# Side-chain swaps in an antibody Fv against a Pseudomonadota helicase

The target is a helicase from Pseudomonadota, possibly a single domain of it: MLKFKFLLWALAQMLQRKIKHSPDCAQYVGAKRLLFQIRTASGAGRHYVIENGAIQSFAGLSPNAQFTLSFTNAAKGFSILSAKDAQAAFIRGVGSKDLTISGDFREVMWFQGLTAFLQPPKIVSPYDRTAF

The starting Fv, with heavy (HC) and light (LC) chains each numbered sequentially: VH: EVKLQESGPSLVKPSQTLSLTCSVTGDSIKYGGWSWIRQFPGNRLEYMGFVDYDGDTYYNPSLKSRISITRDTSKNQYYLDLNSVTTEDTAVYYCANGGLDYWGQGTTVTVSS VL: DIELTQSPATLSVTPGNSVSISCRASQSVEFIYFLAMLFWYQQKSHESPRLLIKYGSDLESGIPSRFSGSGSGTDFTLSINSVETEDLAVYFCQQGLSYNKTFGGGTKLEIK

All structures and binding effects here are computed predictions, and none was measured experimentally.

## 1. What comes of HC Tyr58 to Gly with LC Phe31 to Tyr, Ile32 to Met and Tyr33 to Asp?

Computed binding drops sharply, and the starting design remains the incumbent. HC Tyr58 originally touches target Leu2, while the LC residues, all in CDR-L1, cover a largely nonpolar surface including target Phe6, Leu7, Met14 and Leu118. A charged aspartate may suit that surface poorly, but the candidate has no reliable pose and no swap can be singled out.

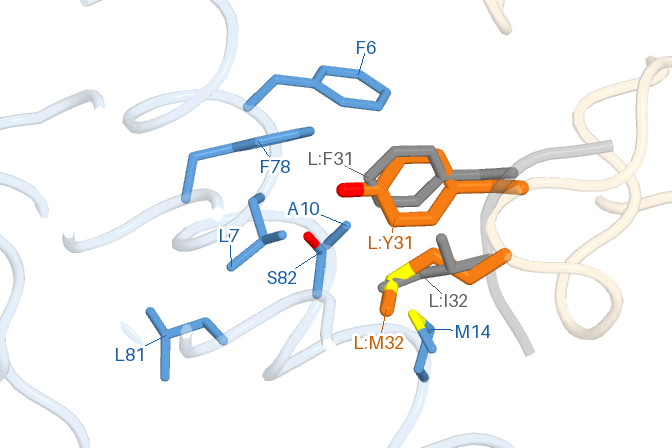
LC Phe31 to Tyr and Ile32 to Met near target Phe6, Leu7, Met14 and Ser82, with old side chains gray, new ones orange and target residues blue. Each close-up shows one of several predicted models, with close polar atoms joined by dashes; the text follows the consensus of the predictions, so the two can differ.

## 2. How does LC Phe34 to Val fare alongside LC Gly96 to Pro?

This candidate is predicted to bind far more weakly and is set aside. LC Phe34 only grazes target Arg17, as LC Gly96 does target Phe6, so these contacts explain little. Proline might distort CDR-L3, though the uncertain pose leaves that open.

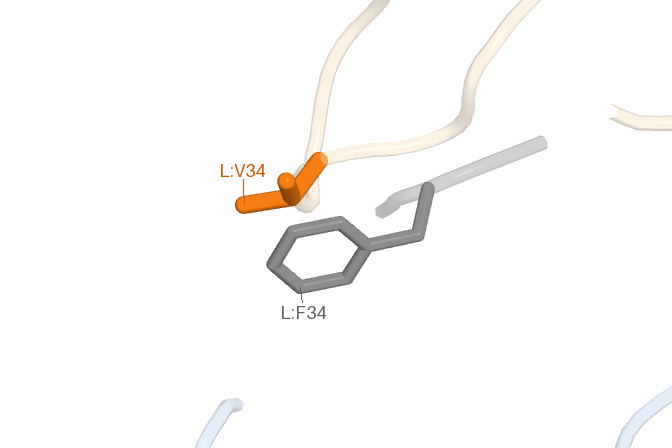
LC Phe34 to Val, with no target residue close enough to draw.

## 3. What about HC Tyr53 to Leu with LC Tyr33 to His, Ser57 to Gly and Leu59 to Phe?

A much weaker binder is expected, so the incumbent stays. HC Tyr53 lies against target Lys5 and Ala59 and hydrogen-bonds to the backbone of target Gly45, while LC Ser57 hydrogen-bonds to target Arg17. Leucine and glycine side chains cannot supply those bonds. LC Tyr33 also gives up its ring for a smaller one, whereas LC Leu59 has no lasting contact to lose. No dependable pose emerges.

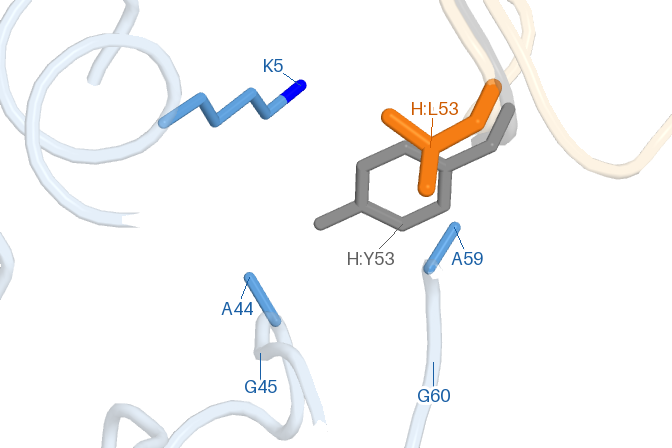
HC Tyr53 to Leu beside target Lys5, Gly45 and Ala59.

## 4. What follows from HC Phe50 to Leu and LC Tyr55 to His?

Computed binding goes down, and neither swap is kept. HC Phe50 just brushes target Leu2. LC Tyr55, in CDR-L2, hydrogen-bonds to target Gln13 and rests against both it and Arg17. The shorter histidine may not reach as well, but the candidate's placement is too uncertain to tell.

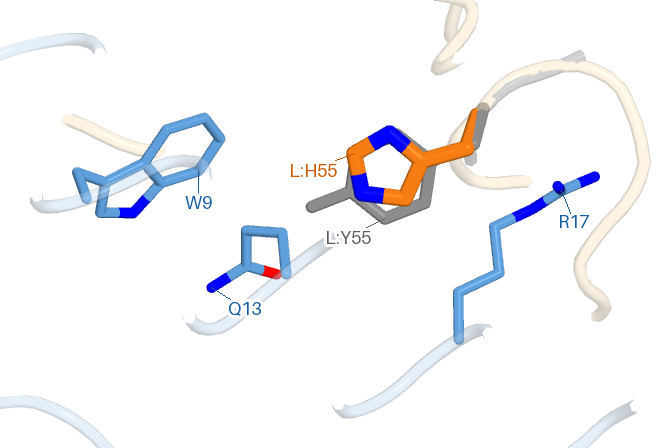
LC Tyr55 to His near target Trp9, Gln13 and Arg17.

## 5. Where do LC Phe31 to Tyr and Tyr99 to Phe lead?

The pair is predicted to bind more tightly and becomes the incumbent. LC Tyr31 preserves the contacts with target Phe6, Leu7 and Ala10. In CDR-L3, LC Phe99 reaches target Lys3 and Phe6 as well as Leu2, perhaps because a ring without a hydroxyl settles better on this helix. Either swap could account for the gain.

Elsewhere, HC Phe50 now meets target Leu2 and LC Asp58 hydrogen-bonds to target His21. HC Tyr58 leaves target Leu2, and LC Ile32 leaves target Ser82.

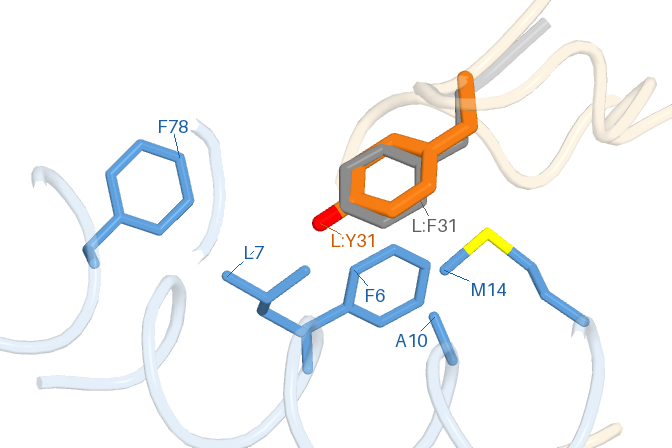
LC Phe31 to Tyr beside target Phe6, Leu7 and Ala10.

## 6. What is the effect of HC Asp56 to Asn with LC Phe34 to Arg, Tyr55 to Leu and Asp58 to Gly?

Predicted binding falls steeply, leaving candidate 5 as the incumbent. The swaps remove the charges that pair HC Asp56 with target Lys5 and LC Asp58 with target Arg17, along with the hydroxyl of LC Tyr55. They also put a positive charge at LC 34, near target Arg17. Poorer charge matching is a plausible cause, though no trustworthy pose confirms it.

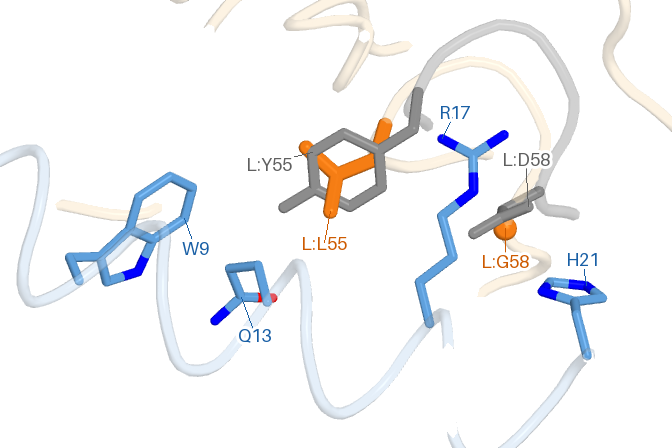
LC Tyr55 to Leu and Asp58 to Gly near target Gln13, Arg17 and His21.

## 7. Does LC Glu30 to Asp make a difference?

Computed binding is essentially unchanged, and the incumbent keeps its glutamate. Neither acidic residue touches the target consistently. Contacts of LC Met37 with target Trp9 and of LC Tyr55 with target Gln13 loosen, at no evident cost.

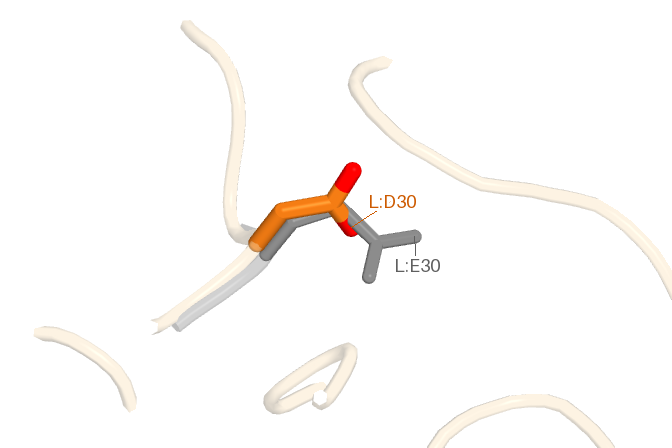
LC Glu30 to Asp, with no target residue near enough to show.

## 8. How do LC Tyr33 to Ser and Tyr55 to Asn play out?

The candidate is expected to be a far weaker binder and is dropped. In the incumbent, LC Tyr33 covers target Met14 and Leu118, and LC Tyr55 spans target Gln13 and Arg17. Small polar side chains probably cannot replace that much surface, although the new pose is unresolved.

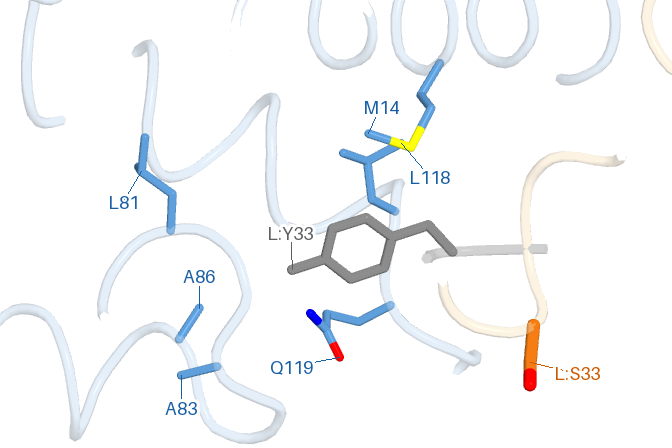
LC Tyr33 to Ser, laid onto the incumbent's pose, near target Met14 and Leu118.

## 9. What happens with HC Asp54 to Trp and LC Phe99 to Val?

Computed binding goes down a long way, and both swaps are discarded. Tryptophan cannot form the salt bridge that HC Asp54 makes with target Lys5, and valine offers less surface to target Leu2, Lys3 and Phe6. Without a credible pose, either loss could be responsible.

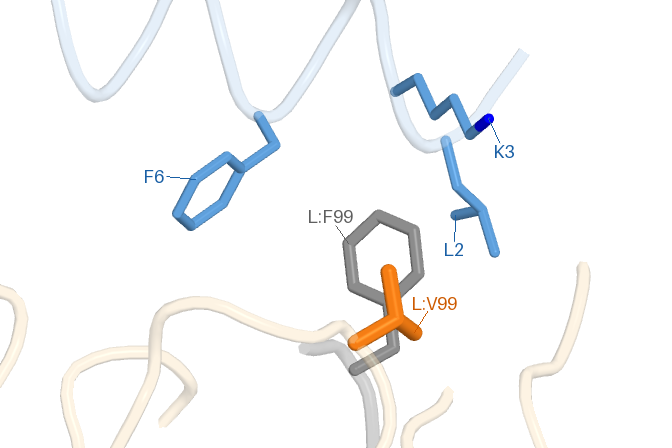
LC Phe99 to Val, overlaid on the incumbent's pose, beside target Leu2, Lys3 and Phe6.

## 10. What do LC Tyr33 to Lys and Tyr55 to Arg bring?

They are predicted to weaken binding greatly, so the incumbent stands. Lysine puts a charge where tyrosine meets nonpolar target Met14 and Leu118, and arginine would face the like charge of target Arg17. Both mismatches are inferred, since the candidate cannot be placed with confidence.

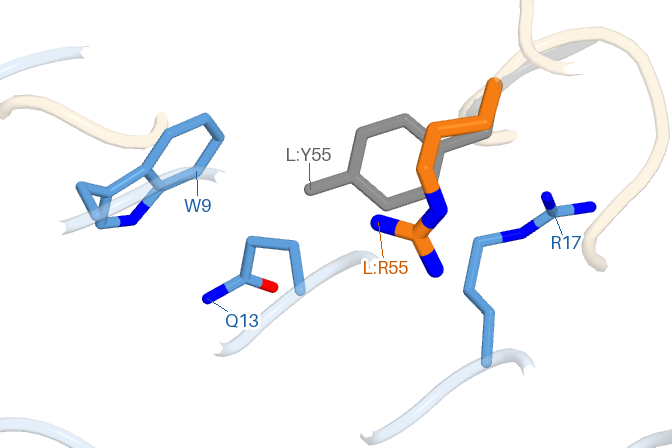
LC Tyr55 to Arg, placed on the incumbent's pose, near target Trp9, Gln13 and Arg17.

## 11. How does LC Ile32 to Phe do alone?

It is expected to make a weaker binder and is not adopted. The ring retains the contacts with target Leu7 and Met14 and adds Ser82, while LC Tyr31 also reaches Met14. However, LC Tyr33 comes away from target Met14 and Leu118. In this version of the loop, the added bulk seems to cost a neighbor its hold.

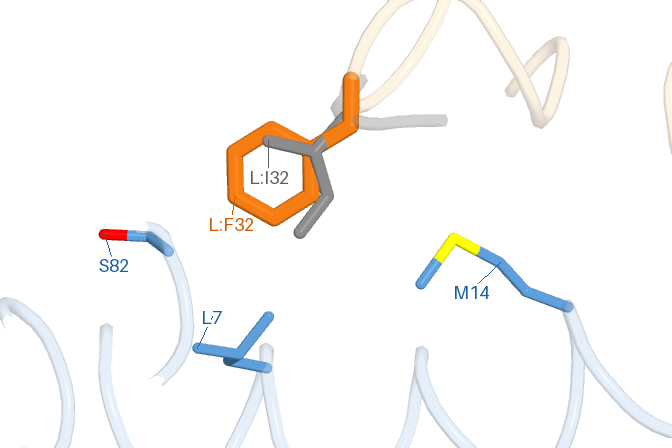
LC Ile32 to Phe beside target Leu7, Met14 and Ser82.

## 12. What results from HC Tyr53 to Leu and Asp54 to Leu with LC Tyr33 to Leu and Phe99 to Ile?

Much weaker binding is predicted, and nothing carries forward. Aliphatic side chains replace rings that contact target Lys5, Met14 and Phe6, and they cannot maintain the hydrogen bond to target Gly45 or HC Asp54's salt bridge to Lys5. No convincing pose is found. Hydrophobicity alone appears not to substitute for shape and charge.

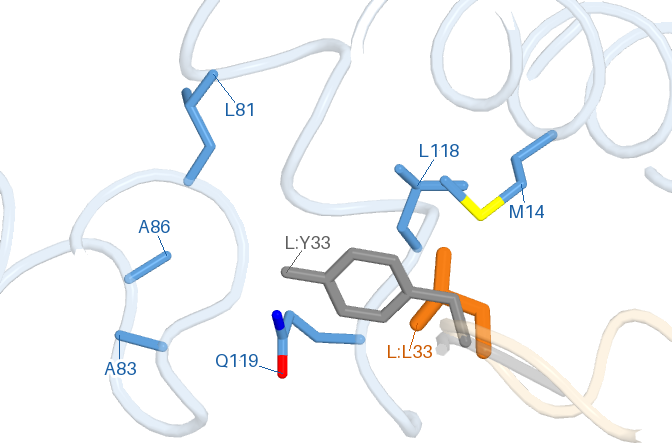
LC Tyr33 to Leu, superimposed on the incumbent's pose, near target Met14 and Leu118.

## 13. What about HC Tyr31 to Ser, Tyr58 to Gly and Gly99 to Leu with LC Met37 to Leu?

Computed binding goes down, and candidate 5 remains the incumbent. HC Leu99 gains a contact with target Trp9, but LC Leu37 loses Trp9 and keeps only Phe6. LC Ile32 picks up target Ser82. HC 31 skims target Ala59 either way, and HC 58 stays clear of the target. The loss of methionine's flexible reach is one possible cause.

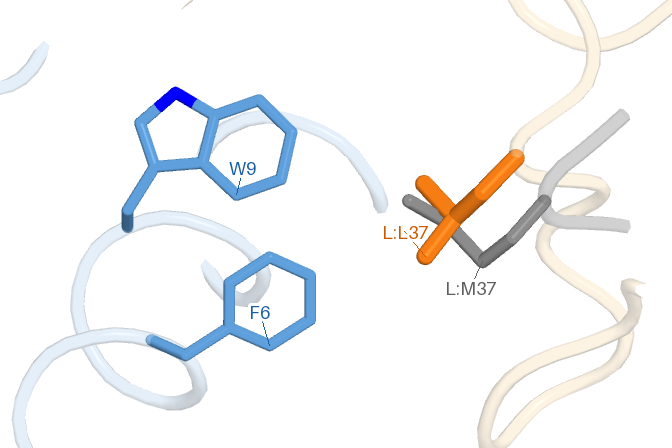
LC Met37 to Leu beside target Phe6 and Trp9.

## 14. How do LC Met37 to Ile and Tyr55 to Trp work together?

The pair is predicted to bind far more weakly and is rejected. LC Ile37 holds neither target Phe6 nor Trp9. LC Trp55 lies against target Trp9, Gln13 and Arg17 but lacks the hydrogen bond to Gln13. The larger ring apparently does not make up for these losses.

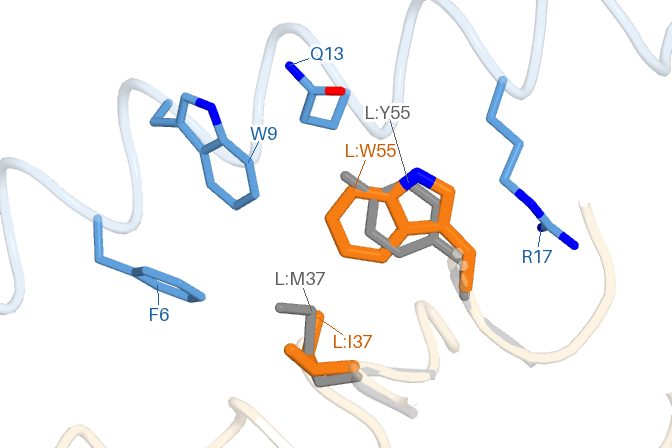
LC Met37 to Ile and Tyr55 to Trp near target Phe6, Trp9, Gln13 and Arg17.

## 15. What does HC Asp52 to Tyr do?

Computed binding plunges, so the aspartate stays. Its salt bridge to target Lys5 gives way to simple packing, and neighboring HC Tyr53 loses Lys5, although HC Asp56 gains a contact with target Leu2. This lone swap suggests that the lysine needs a compact, negatively charged partner here.

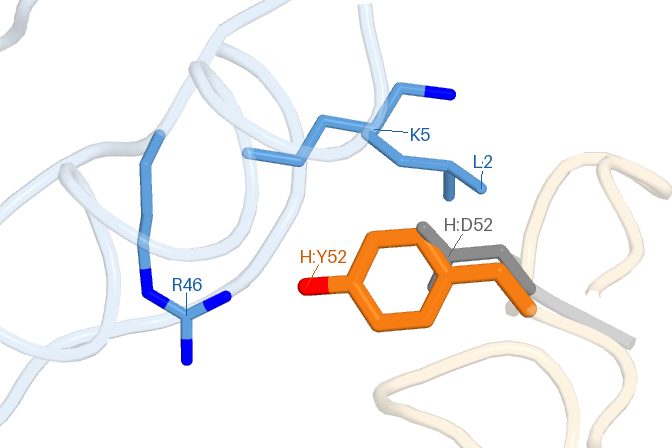
HC Asp52 to Tyr near target Leu2, Lys5 and Arg46.

## 16. And HC Gly99 to Thr?

Computed binding goes up, making this the new incumbent. Glycine at this CDR-H3 position has no regular contact, whereas threonine sits against target Trp9, probably filling spare room. Leucine also reaches Trp9 in candidate 13, but here LC Met37 is retained and the gain belongs to a single swap.

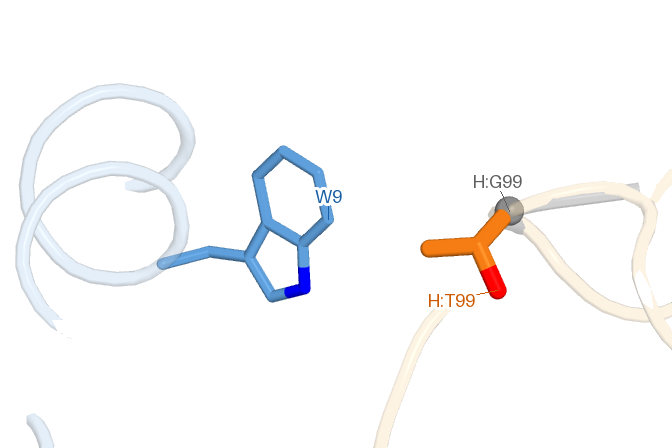
HC Gly99 to Thr beside target Trp9.

## 17. What comes of HC Tyr31 to Ser with LC Ile32 to Phe, Phe34 to Leu and Ala36 to Pro?

This candidate is expected to be a stronger binder and takes over as the incumbent. LC Phe32 keeps the contacts with target Leu7 and Ser82 but gives up Met14. As in candidate 11, LC Tyr33 leaves target Met14 and Leu118, but now LC 34 moves from target Pro120 to cover both. That handover may explain why Phe32 is tolerated, though no swap can be credited alone.

LC Pro36 lightly touches target Arg17, and LC Tyr55 gains a backbone hydrogen bond with that residue. HC Ser31 still only skims target Ala59. HC Asp54 loses its packing against target Lys5 but keeps the salt bridge.

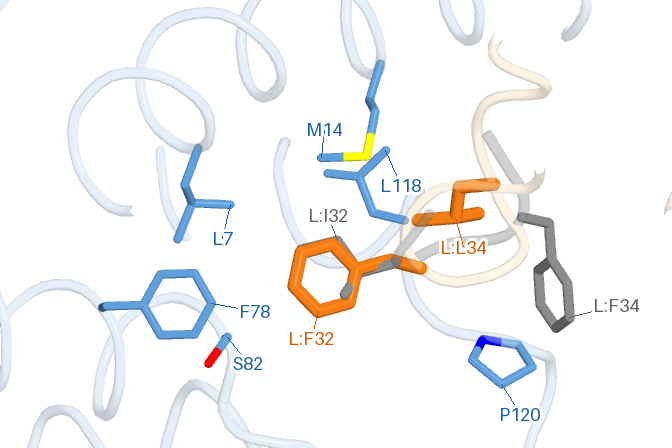
LC Ile32 to Phe and Phe34 to Leu near target Leu7, Met14, Ser82 and Leu118.

## Which design comes out best?

Candidate 17 does, with a confidently modelled interface and far tighter predicted binding than the start. It carries HC Ser31 and Thr99 with LC Tyr31, Phe32, Leu34, Pro36 and Phe99.

Its sequence is: VH: EVKLQESGPSLVKPSQTLSLTCSVTGDSIKSGGWSWIRQFPGNRLEYMGFVDYDGDTYYNPSLKSRISITRDTSKNQYYLDLNSVTTEDTAVYYCANGTLDYWGQGTTVTVSS VL: DIELTQSPATLSVTPGNSVSISCRASQSVEYFYLLPMLFWYQQKSHESPRLLIKYGSDLESGIPSRFSGSGSGTDFTLSINSVETEDLAVYFCQQGLSFNKTFGGGTKLEIK

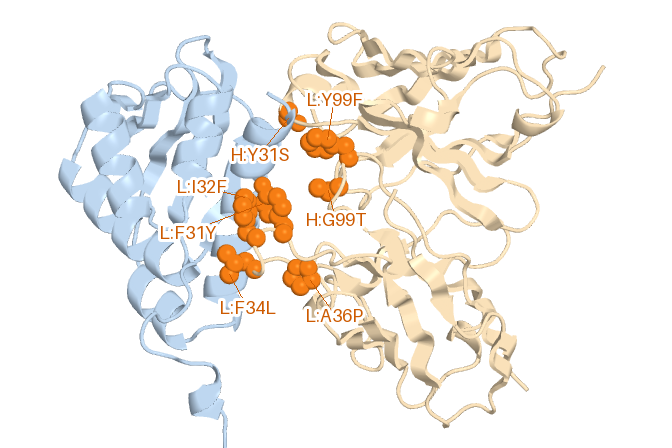
The final complex, with the target pale blue, the binder pale orange and side chains that differ from the start shown as orange spheres.

## What does this target want from a binder?

The predictions favor acidic partners for the target's basic residues: HC Asp52, Asp54 and Asp56 around Lys5, and LC Asp58 at Arg17. They also favor HC Tyr53 against target Lys5 and Ala59, with LC Tyr55 and Ser57 supplying hydrogen bonds to target Gln13 and Arg17.

On the nonpolar helical face, they favor rings at LC 31 and 99 and HC 50 over target Leu2, Phe6 and Leu7. Target Trp9 is best served by flexible LC Met37 and small HC Thr99. Target Met14 and Leu118 appear to need hydrophobic cover, which comes from LC Leu34, joined at Met14 by LC Tyr31 and Leu35.

The predictions argue against removing the aspartates, replacing LC Tyr55 or Met37, or enlarging LC 32 on its own. Most of those changes appear only in combinations, so the clearest warnings are the lone swaps HC Asp52 to Tyr and LC Ile32 to Phe.